Interviewer: How does a binder grip a surface where greasy side chains lie among charged ones and backbone groups need hydrogen-bond partners? That is the problem for a 66-residue minibinder against 2-C-methyl-D-erythritol 4-phosphate cytidylyltransferase from Thermotoga maritima.

The target sequence: MNVAILLAAGKGERMSENVPKQFLEIEGRMLFEYPLSTFLKSEAIDGVVIVTRREWFEVVEKRVFHEKVLGIVEGGDTRSQSVRSALEFLEKFSPSYVLVHDSARPFLRKKHVSEVLRRARETGAATLALKNSDALVRVENDRIEYIPRKGVYRILTPQAFSYEILKKAHENGGEWADDTEPVQKLGVKIALVEGDPLCFKVTFKEDLELARIIAREWERIP

The starting binder: MKKVKFPKLKSKNSDKKYQPVPFVKEFPKDISEEELIKEIEKILKKKYPEYSEEEINKIVKILLKN

Computed backbone of the complex, before any changes:
Amino acid sequence: MNVAILLAAGKGERMSENVPKQFLEIEGRMLFEYPLSTFLKSEAIDGVVIVTRREWFEVVEKRVFHEKVLGIVEGGDTRSQSVRSALEFLEKFSPSYVLVHDSARPFLRKKHVSEVLRRARETGAATLALKNSDALVRVENDRIEYIPRKGVYRILTPQAFSYEILKKAHENGGEWADDTEPVQKLGVKIALVEGDPLCFKVTFKEDLELARIIAREWERIP
Amino acid sequence: MKKVKFPKLKSKNSDKKYQPVPFVKEFPKDISEEELIKEIEKILKKKYPEYSEEEINKIVKILLKN
Repeated sequence: MNVAILLAAGKGERMSENVPKQFLEIEGRMLFEYPLSTFLKSEAIDGVVIVTRREWFEVVEKRVFHEKVLGIVEGGDTRSQSVRSALEFLEKFSPSYVLVHDSARPFLRKKHVSEVLRRARETGAATLALKNSDALVRVENDRIEYIPRKGVYRILTPQAFSYEILKKAHENGGEWADDTEPVQKLGVKIALVEGDPLCFKVTFKEDLELARIIAREWERIP
Repeated sequence: MKKVKFPKLKSKNSDKKYQPVPFVKEFPKDISEEELIKEIEKILKKKYPEYSEEEINKIVKILLKN
């Protein structure tokens, strides 16, 4: 049993008054509904868990009317707390693999879902990643340090894990920007799956305008 | 098509951290009652693994009554 965890509890940067970005509508659907639709259509995904804040449960319930949706789970104040809440809920389902995805990455494709799960079966953990194409610097005390580009990747979602490995990685708490870091600390090898620029996170208001343009054509892309 | 409404069922232990999701599923009109019962049982066991076989059977009877 493979279960997708869709993270939709973030407060994020405000793009409109009183509505978190994952609940903003683009082309008649809320941002989180785009990756949800991919999960519902993916044969590799047996169930979906939506993690969000309590005040949004009724809004989400009306949008997730499907047998694959196992439940809506209250998230925490942080991303890691939200992941742990989903892992606790999933204990009664005993999944073999879980896939963690940020709801602010709307343009999820089935091929990436399948590939991160396939690679996670080999090593226990896989993440979508994109080779960094920009020069990078660290700024510290008004000094610039250039970071060598060789081997530098941007970490994306989806990320797939053995359920037991991810649960083990979180058993002592902690706060992480993704889930591969705590899993790697267990000695698990992280497989990298090549993504593409469409895998971007809606972070700034400009990303939302780009998302509207892409969404108009999204149903034409297999 | 034959429609079956799946309500959200409550856990016997109150848990405020999550809620199940209701949905409607359609089945072929020519599905046998025996096969329909098996399909409904399969779905309920998947979504509510904490329920006993006896509890599942009671729920199936309720859903088919409507």

Designer: The structures here are modelled, so every binding effect is a prediction rather than a measurement. Initially, a binder loop pairs with the backbone of target Ile72 and Glu74, while a strand, a helix and other loops add contacts.

Interviewer: Is Y18W+V24W+E50D expected to increase affinity?

Designer: No, essentially no change is expected, and the starting design remains the current lead. Binder Trp18 packs against target Lys92, where tyrosine made a hydrogen bond. On the binder's strand, Trp24 rests on target Phe65, which valine only grazed, and binder Asp50 keeps the salt bridge to Lys92. Nearby hydrogen bonds rearrange, so gains and losses may cancel.

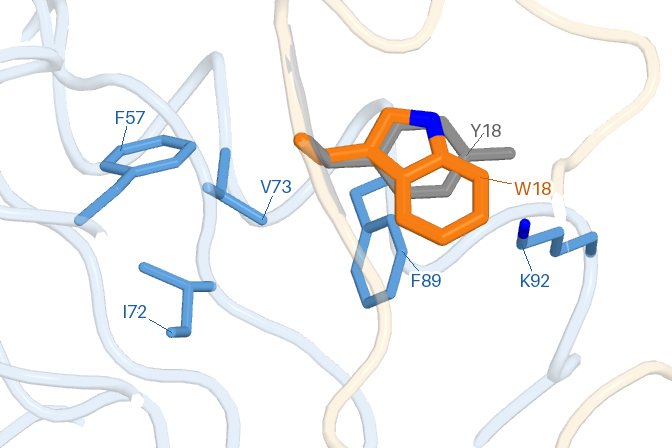
Y18W beside target Val73, Phe89 and Lys92, with the old side chain gray, the new one orange and target residues blue. Only one of the repeated predictions is pictured each time, with dashes for its possible hydrogen bonds; the text goes by what most predictions agree on, which may be fewer bonds.

Interviewer: Should Y18W alone be considered a downgrade?

Designer: No, it is a predicted upgrade and becomes the current lead. This loop residue still lies against target Val73 and Phe89, and exchanges its hydrogen bond to Lys92 for packing. The larger ring probably covers that greasy patch better.

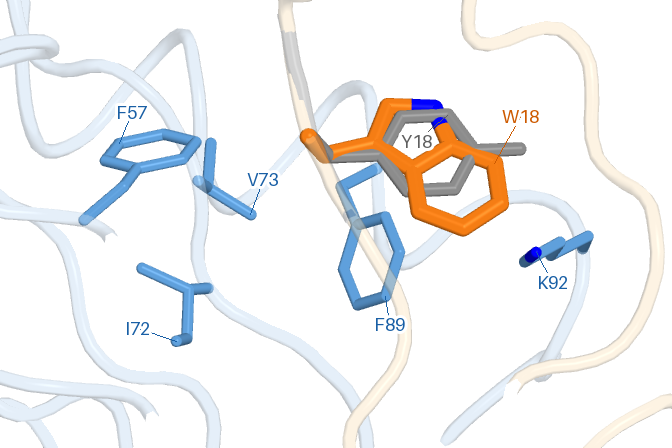
Y18W with target Val73, Phe89 and Lys92.

Interviewer: Does K8R+Q19N+P49S leave affinity intact?

Designer: No, predicted affinity drops sharply, and the mutant cannot be placed reliably. In the current lead, Lys8 and Gln19 both engage target Glu61, while Pro49 sits against target Lys92 and Phe93. All these loop positions change together, so I cannot single one out.

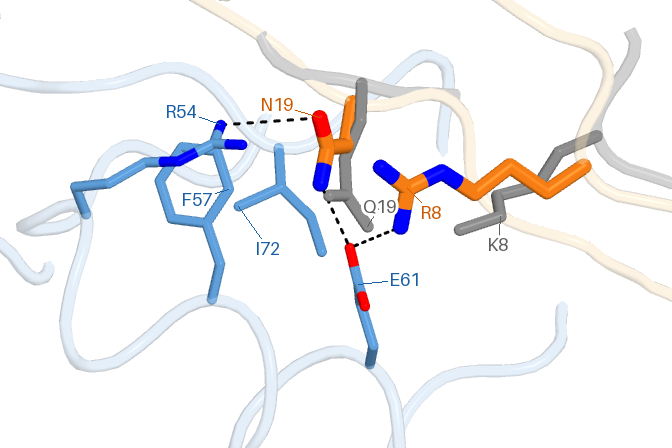
Q19N and K8R near target Phe57, Glu61 and Ile72.

Interviewer: How does K46R affect recognition of the target?

Designer: Predicted recognition looks essentially the same, so the edit is not kept. Lys46, in the binder's first helix, hydrogen-bonds to the backbone of target Asp46, whereas arginine only brushes that area. A new salt bridge from binder Lys17 to target Glu88 may compensate.

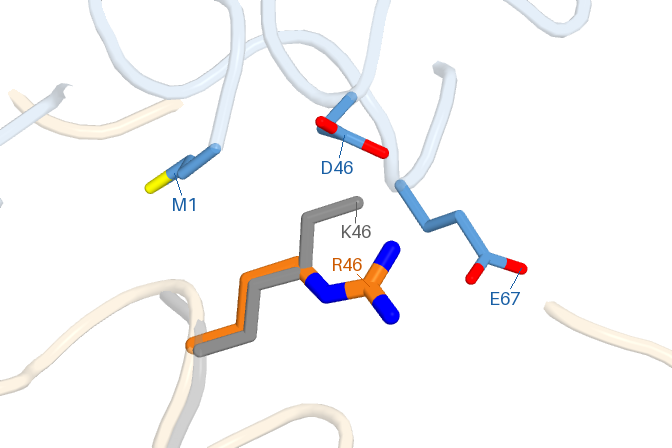
K46R near target Met1, Asp46 and Glu67.

Interviewer: Should we expect Q19Y to raise affinity?

Designer: No, a large decrease is expected. Binder Tyr19 keeps the backbone pairing with target Ile72 and the contact with Phe57. It gains a hydrogen bond to target Arg54, but loses the one to Glu61 and the packing against Ile72. The bulky ring may fit poorly here.

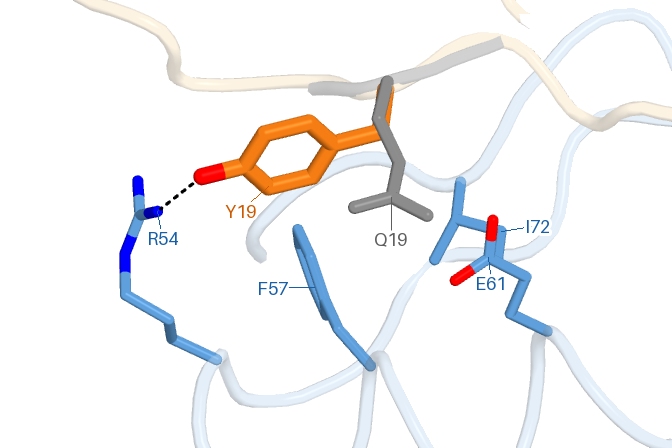
Q19Y among target Arg54, Phe57, Glu61 and Ile72.

Interviewer: Is K8Y+K17H+F23L a step down from the current lead?

Designer: Yes, a large predicted one, with no trustworthy bound arrangement. Tyrosine cannot reproduce binder Lys8's salt bridge to target Glu61, and leucine removes the ring lying along target Phe65, His66 and Glu67. Binder Lys17 had paired with target Glu74 through its backbone. Any of these edits could contribute.

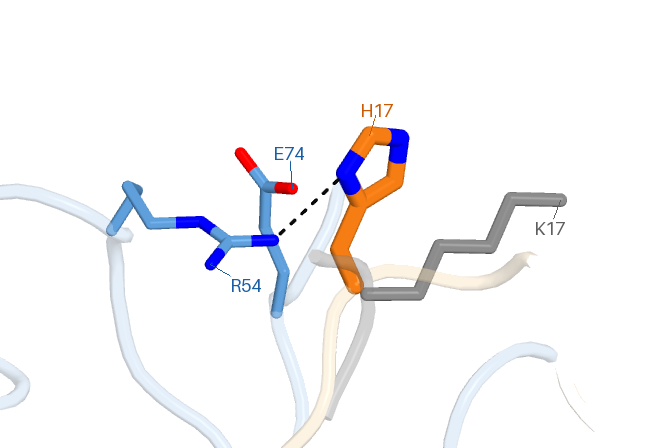
K17H near target Arg54 and Glu74.

Interviewer: Does affinity survive Q19Y+V21P+K47L?

Designer: No, computed affinity falls steeply, and the new contacts are uncertain. Q19Y is already costly alone. In addition, proline replaces binder Val21, which nestled against target Val64, Val69 and Ile72, and leucine lacks the amine that binder Lys47 offered to the backbone of target Glu67 and Val69.

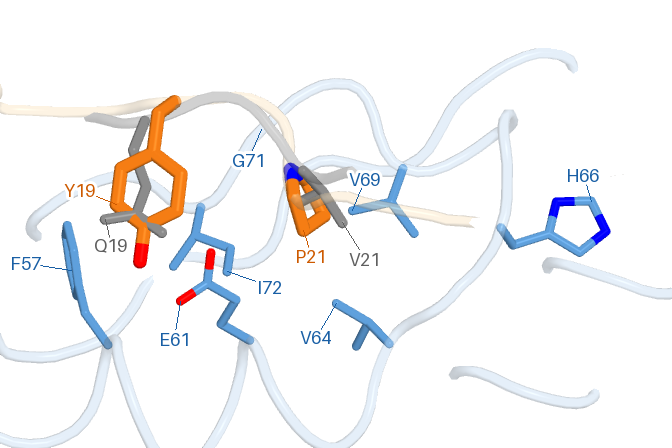
Q19Y and V21P near target Phe57, Val64, Val69 and Ile72.

Interviewer: Help me understand what K17R+W18G+K46R does to recognition.

Designer: It looks about the same in the predictions, so the current lead stays. Binder Gly18 gives up most of the packing against target Val73 and Phe89, while binder Arg17 and Arg46 form salt bridges to target Glu88 and Glu67, respectively. Those may offset the missing ring.

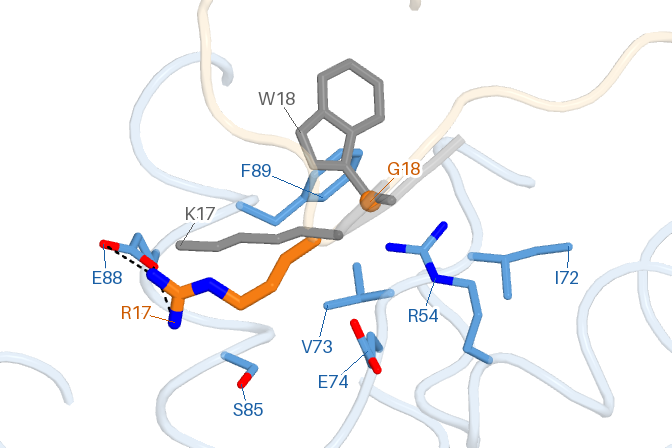
K17R and W18G near target Val73, Glu74, Glu88 and Phe89.

Interviewer: Is P49L expected to strengthen binding?

Designer: No, much weaker binding is expected. Binder Pro49 touches target Lys92 and Phe93, but leucine retains only Lys92, and contacts from binder Lys16, Trp18 and Pro22 are lost too. Proline's rigid ring may hold its loop in a shape that seats the binder.

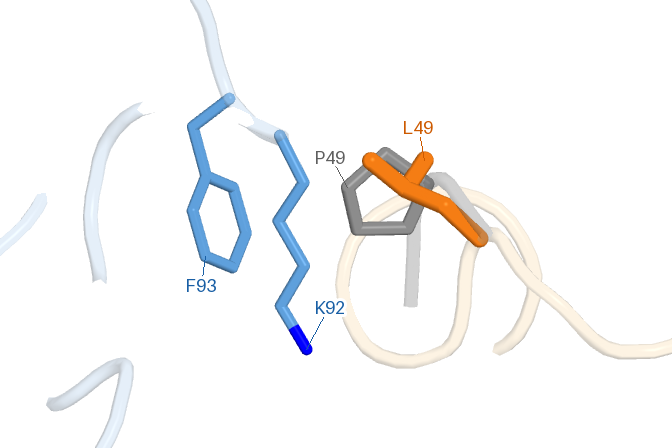
P49L beside target Lys92 and Phe93.

Interviewer: Would you call W18V+V24W+P49I a downgrade?

Designer: Yes, a severe predicted downgrade. It removes the binder's Trp18 and Pro49 rings and enlarges Val24, which had no consistent target contact. Losing proline is a plausible cause, but the mutant's placement is too uncertain to tell.

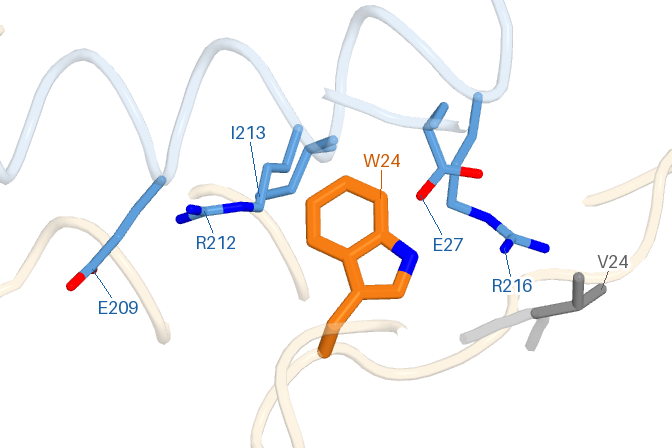
V24W, with the old binder laid onto the new pose, near target Glu27, Glu209, Arg212, Ile213 and Arg216.

Interviewer: Does K17R+P22S+E50D leave affinity unchanged?

Designer: No, predicted affinity actually increases, making this the current lead. Binder Arg17 keeps the backbone pairing with target Glu74 and adds a salt bridge to Glu88. Binder Ser22 loses proline's packing against target Glu61 and Phe65, and binder Asp50 only skims target Lys92, its predecessor's salt-bridge partner. Arginine's reach is a plausible explanation, though no mutant isolates it.

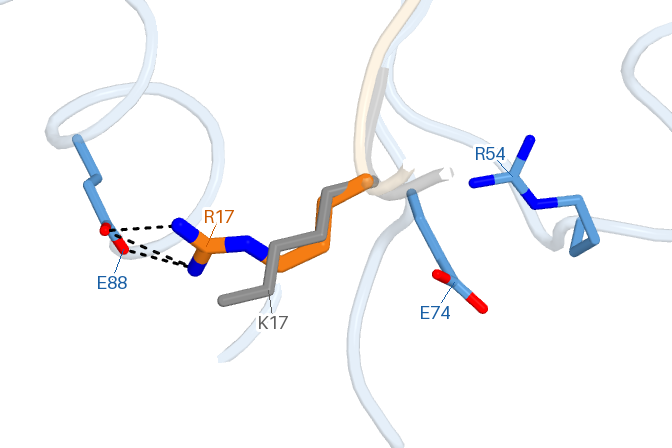
K17R with target Arg54, Glu74 and Glu88.

Interviewer: What happens to recognition with K8R+R17K+Q19M?

Designer: It is predicted to suffer. Binder Lys17 loses the bridge to target Glu88, and binder Met19 touches target Glu61 without glutamine's hydrogen bond. Binder Arg8 preserves the bridge to Glu61. Either lost polar contact could matter.

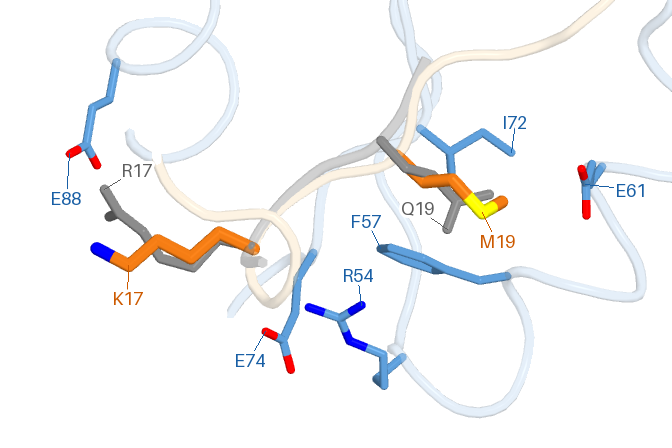
R17K and Q19M near target Phe57, Glu61, Glu74 and Glu88.

Interviewer: Is higher affinity expected from W18Y+Q19R+K47V?

Designer: No, a decrease is expected. Binder Tyr18 still covers target Val73 and Phe89. Binder Arg19 forms a salt bridge to target Glu61 but approaches the positive Arg54, and binder Val47 loses lysine's hydrogen bonds to the target backbone. Repulsion and lost anchoring may both contribute.

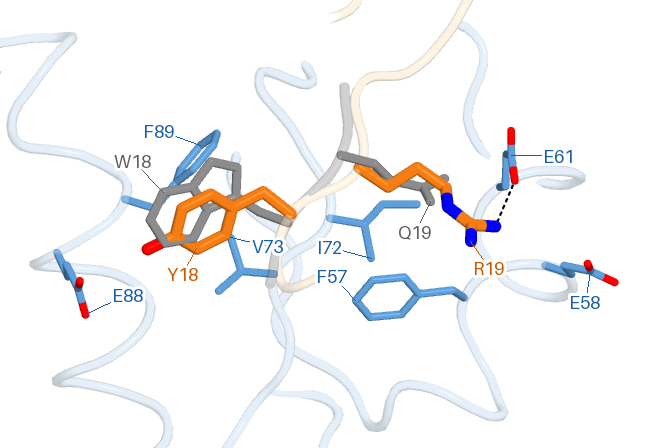
Q19R and W18Y near target Phe57, Glu61, Val73 and Phe89.

Interviewer: Should K8R+S11N+Q19I count as a downgrade?

Designer: No, it is a predicted upgrade and becomes the current lead. Binder Ile19 gives up the hydrogen bond to target Glu61 but packs against Ile72 as well as Phe57. Binder Arg8 still bridges to Glu61, binder Asp50 gains a bridge to target Lys92, and binder position 11 still makes no lasting contact. A compact, branched side chain may suit position 19, though the edits come together.

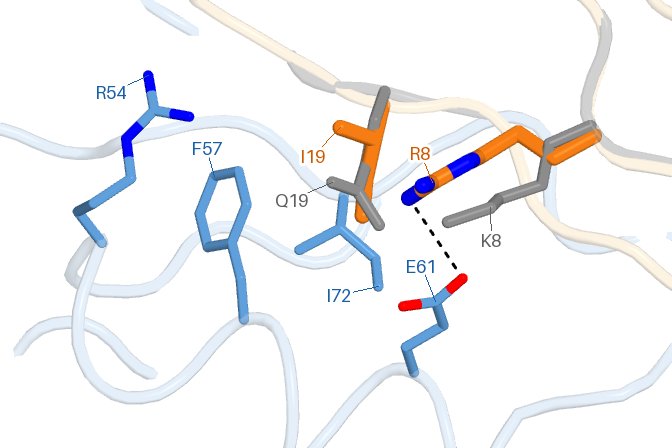
Q19I and K8R with target Phe57, Glu61 and Ile72.

Interviewer: Is affinity preserved with P7A+I19Y+I59L?

Designer: No, modelled affinity drops greatly. Binder positions 7 and 59 make no stable target contact before or after. Binder Tyr19 hydrogen-bonds to target Glu61, but binder Arg8 loses its bridge there, and binder Phe23 leaves target Phe65. As with Q19Y, I suspect the ring is hard to accommodate.

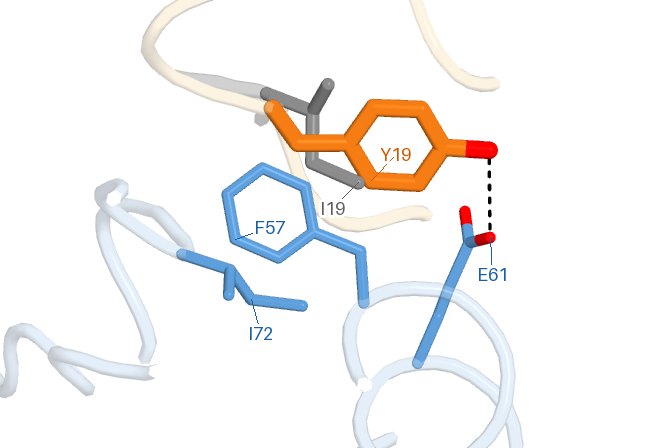
I19Y beside target Phe57, Glu61 and Ile72.

Interviewer: Which design is best overall?

Designer: The one carrying K8R+S11N+K17R+Y18W+Q19I+P22S+E50D. It is predicted to bind far better than the start, with a confidently modelled interface.

Its sequence: MKKVKFPRLKNKNSDKRWIPVSFVKEFPKDISEEELIKEIEKILKKKYPDYSEEEINKIVKILLKN

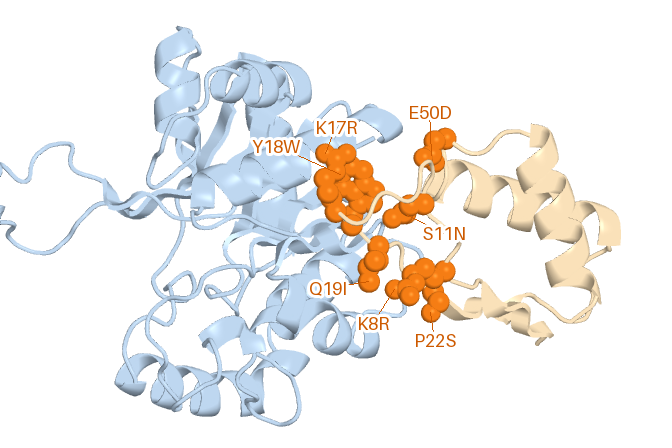
The final complex, with the target pale blue, the binder pale orange and side chains that differ from the start as orange spheres.

Interviewer: What does this target want from a binder?

Designer: The predictions favor a loop whose positions 17 and 19 pair with the backbone of target Glu74 and Ile72. Along it, they favor arginine at 17 for target Glu88, tryptophan at 18 for target Val73 and Phe89, and isoleucine at 19 for target Phe57 and Ile72. Only the tryptophan's benefit is isolated, and even it can be lost without evident cost alongside other edits.

The best design also keeps binder Val21, Phe23 and Pro49 for packing, Lys47 for the target backbone, a positive residue at 8 facing target Glu61, and an acid at 50 facing target Lys92. The predictions argue most directly against tyrosine at 19 and leucine at 49, and more tentatively against a positive charge at 19 or a greasy replacement for Lys47.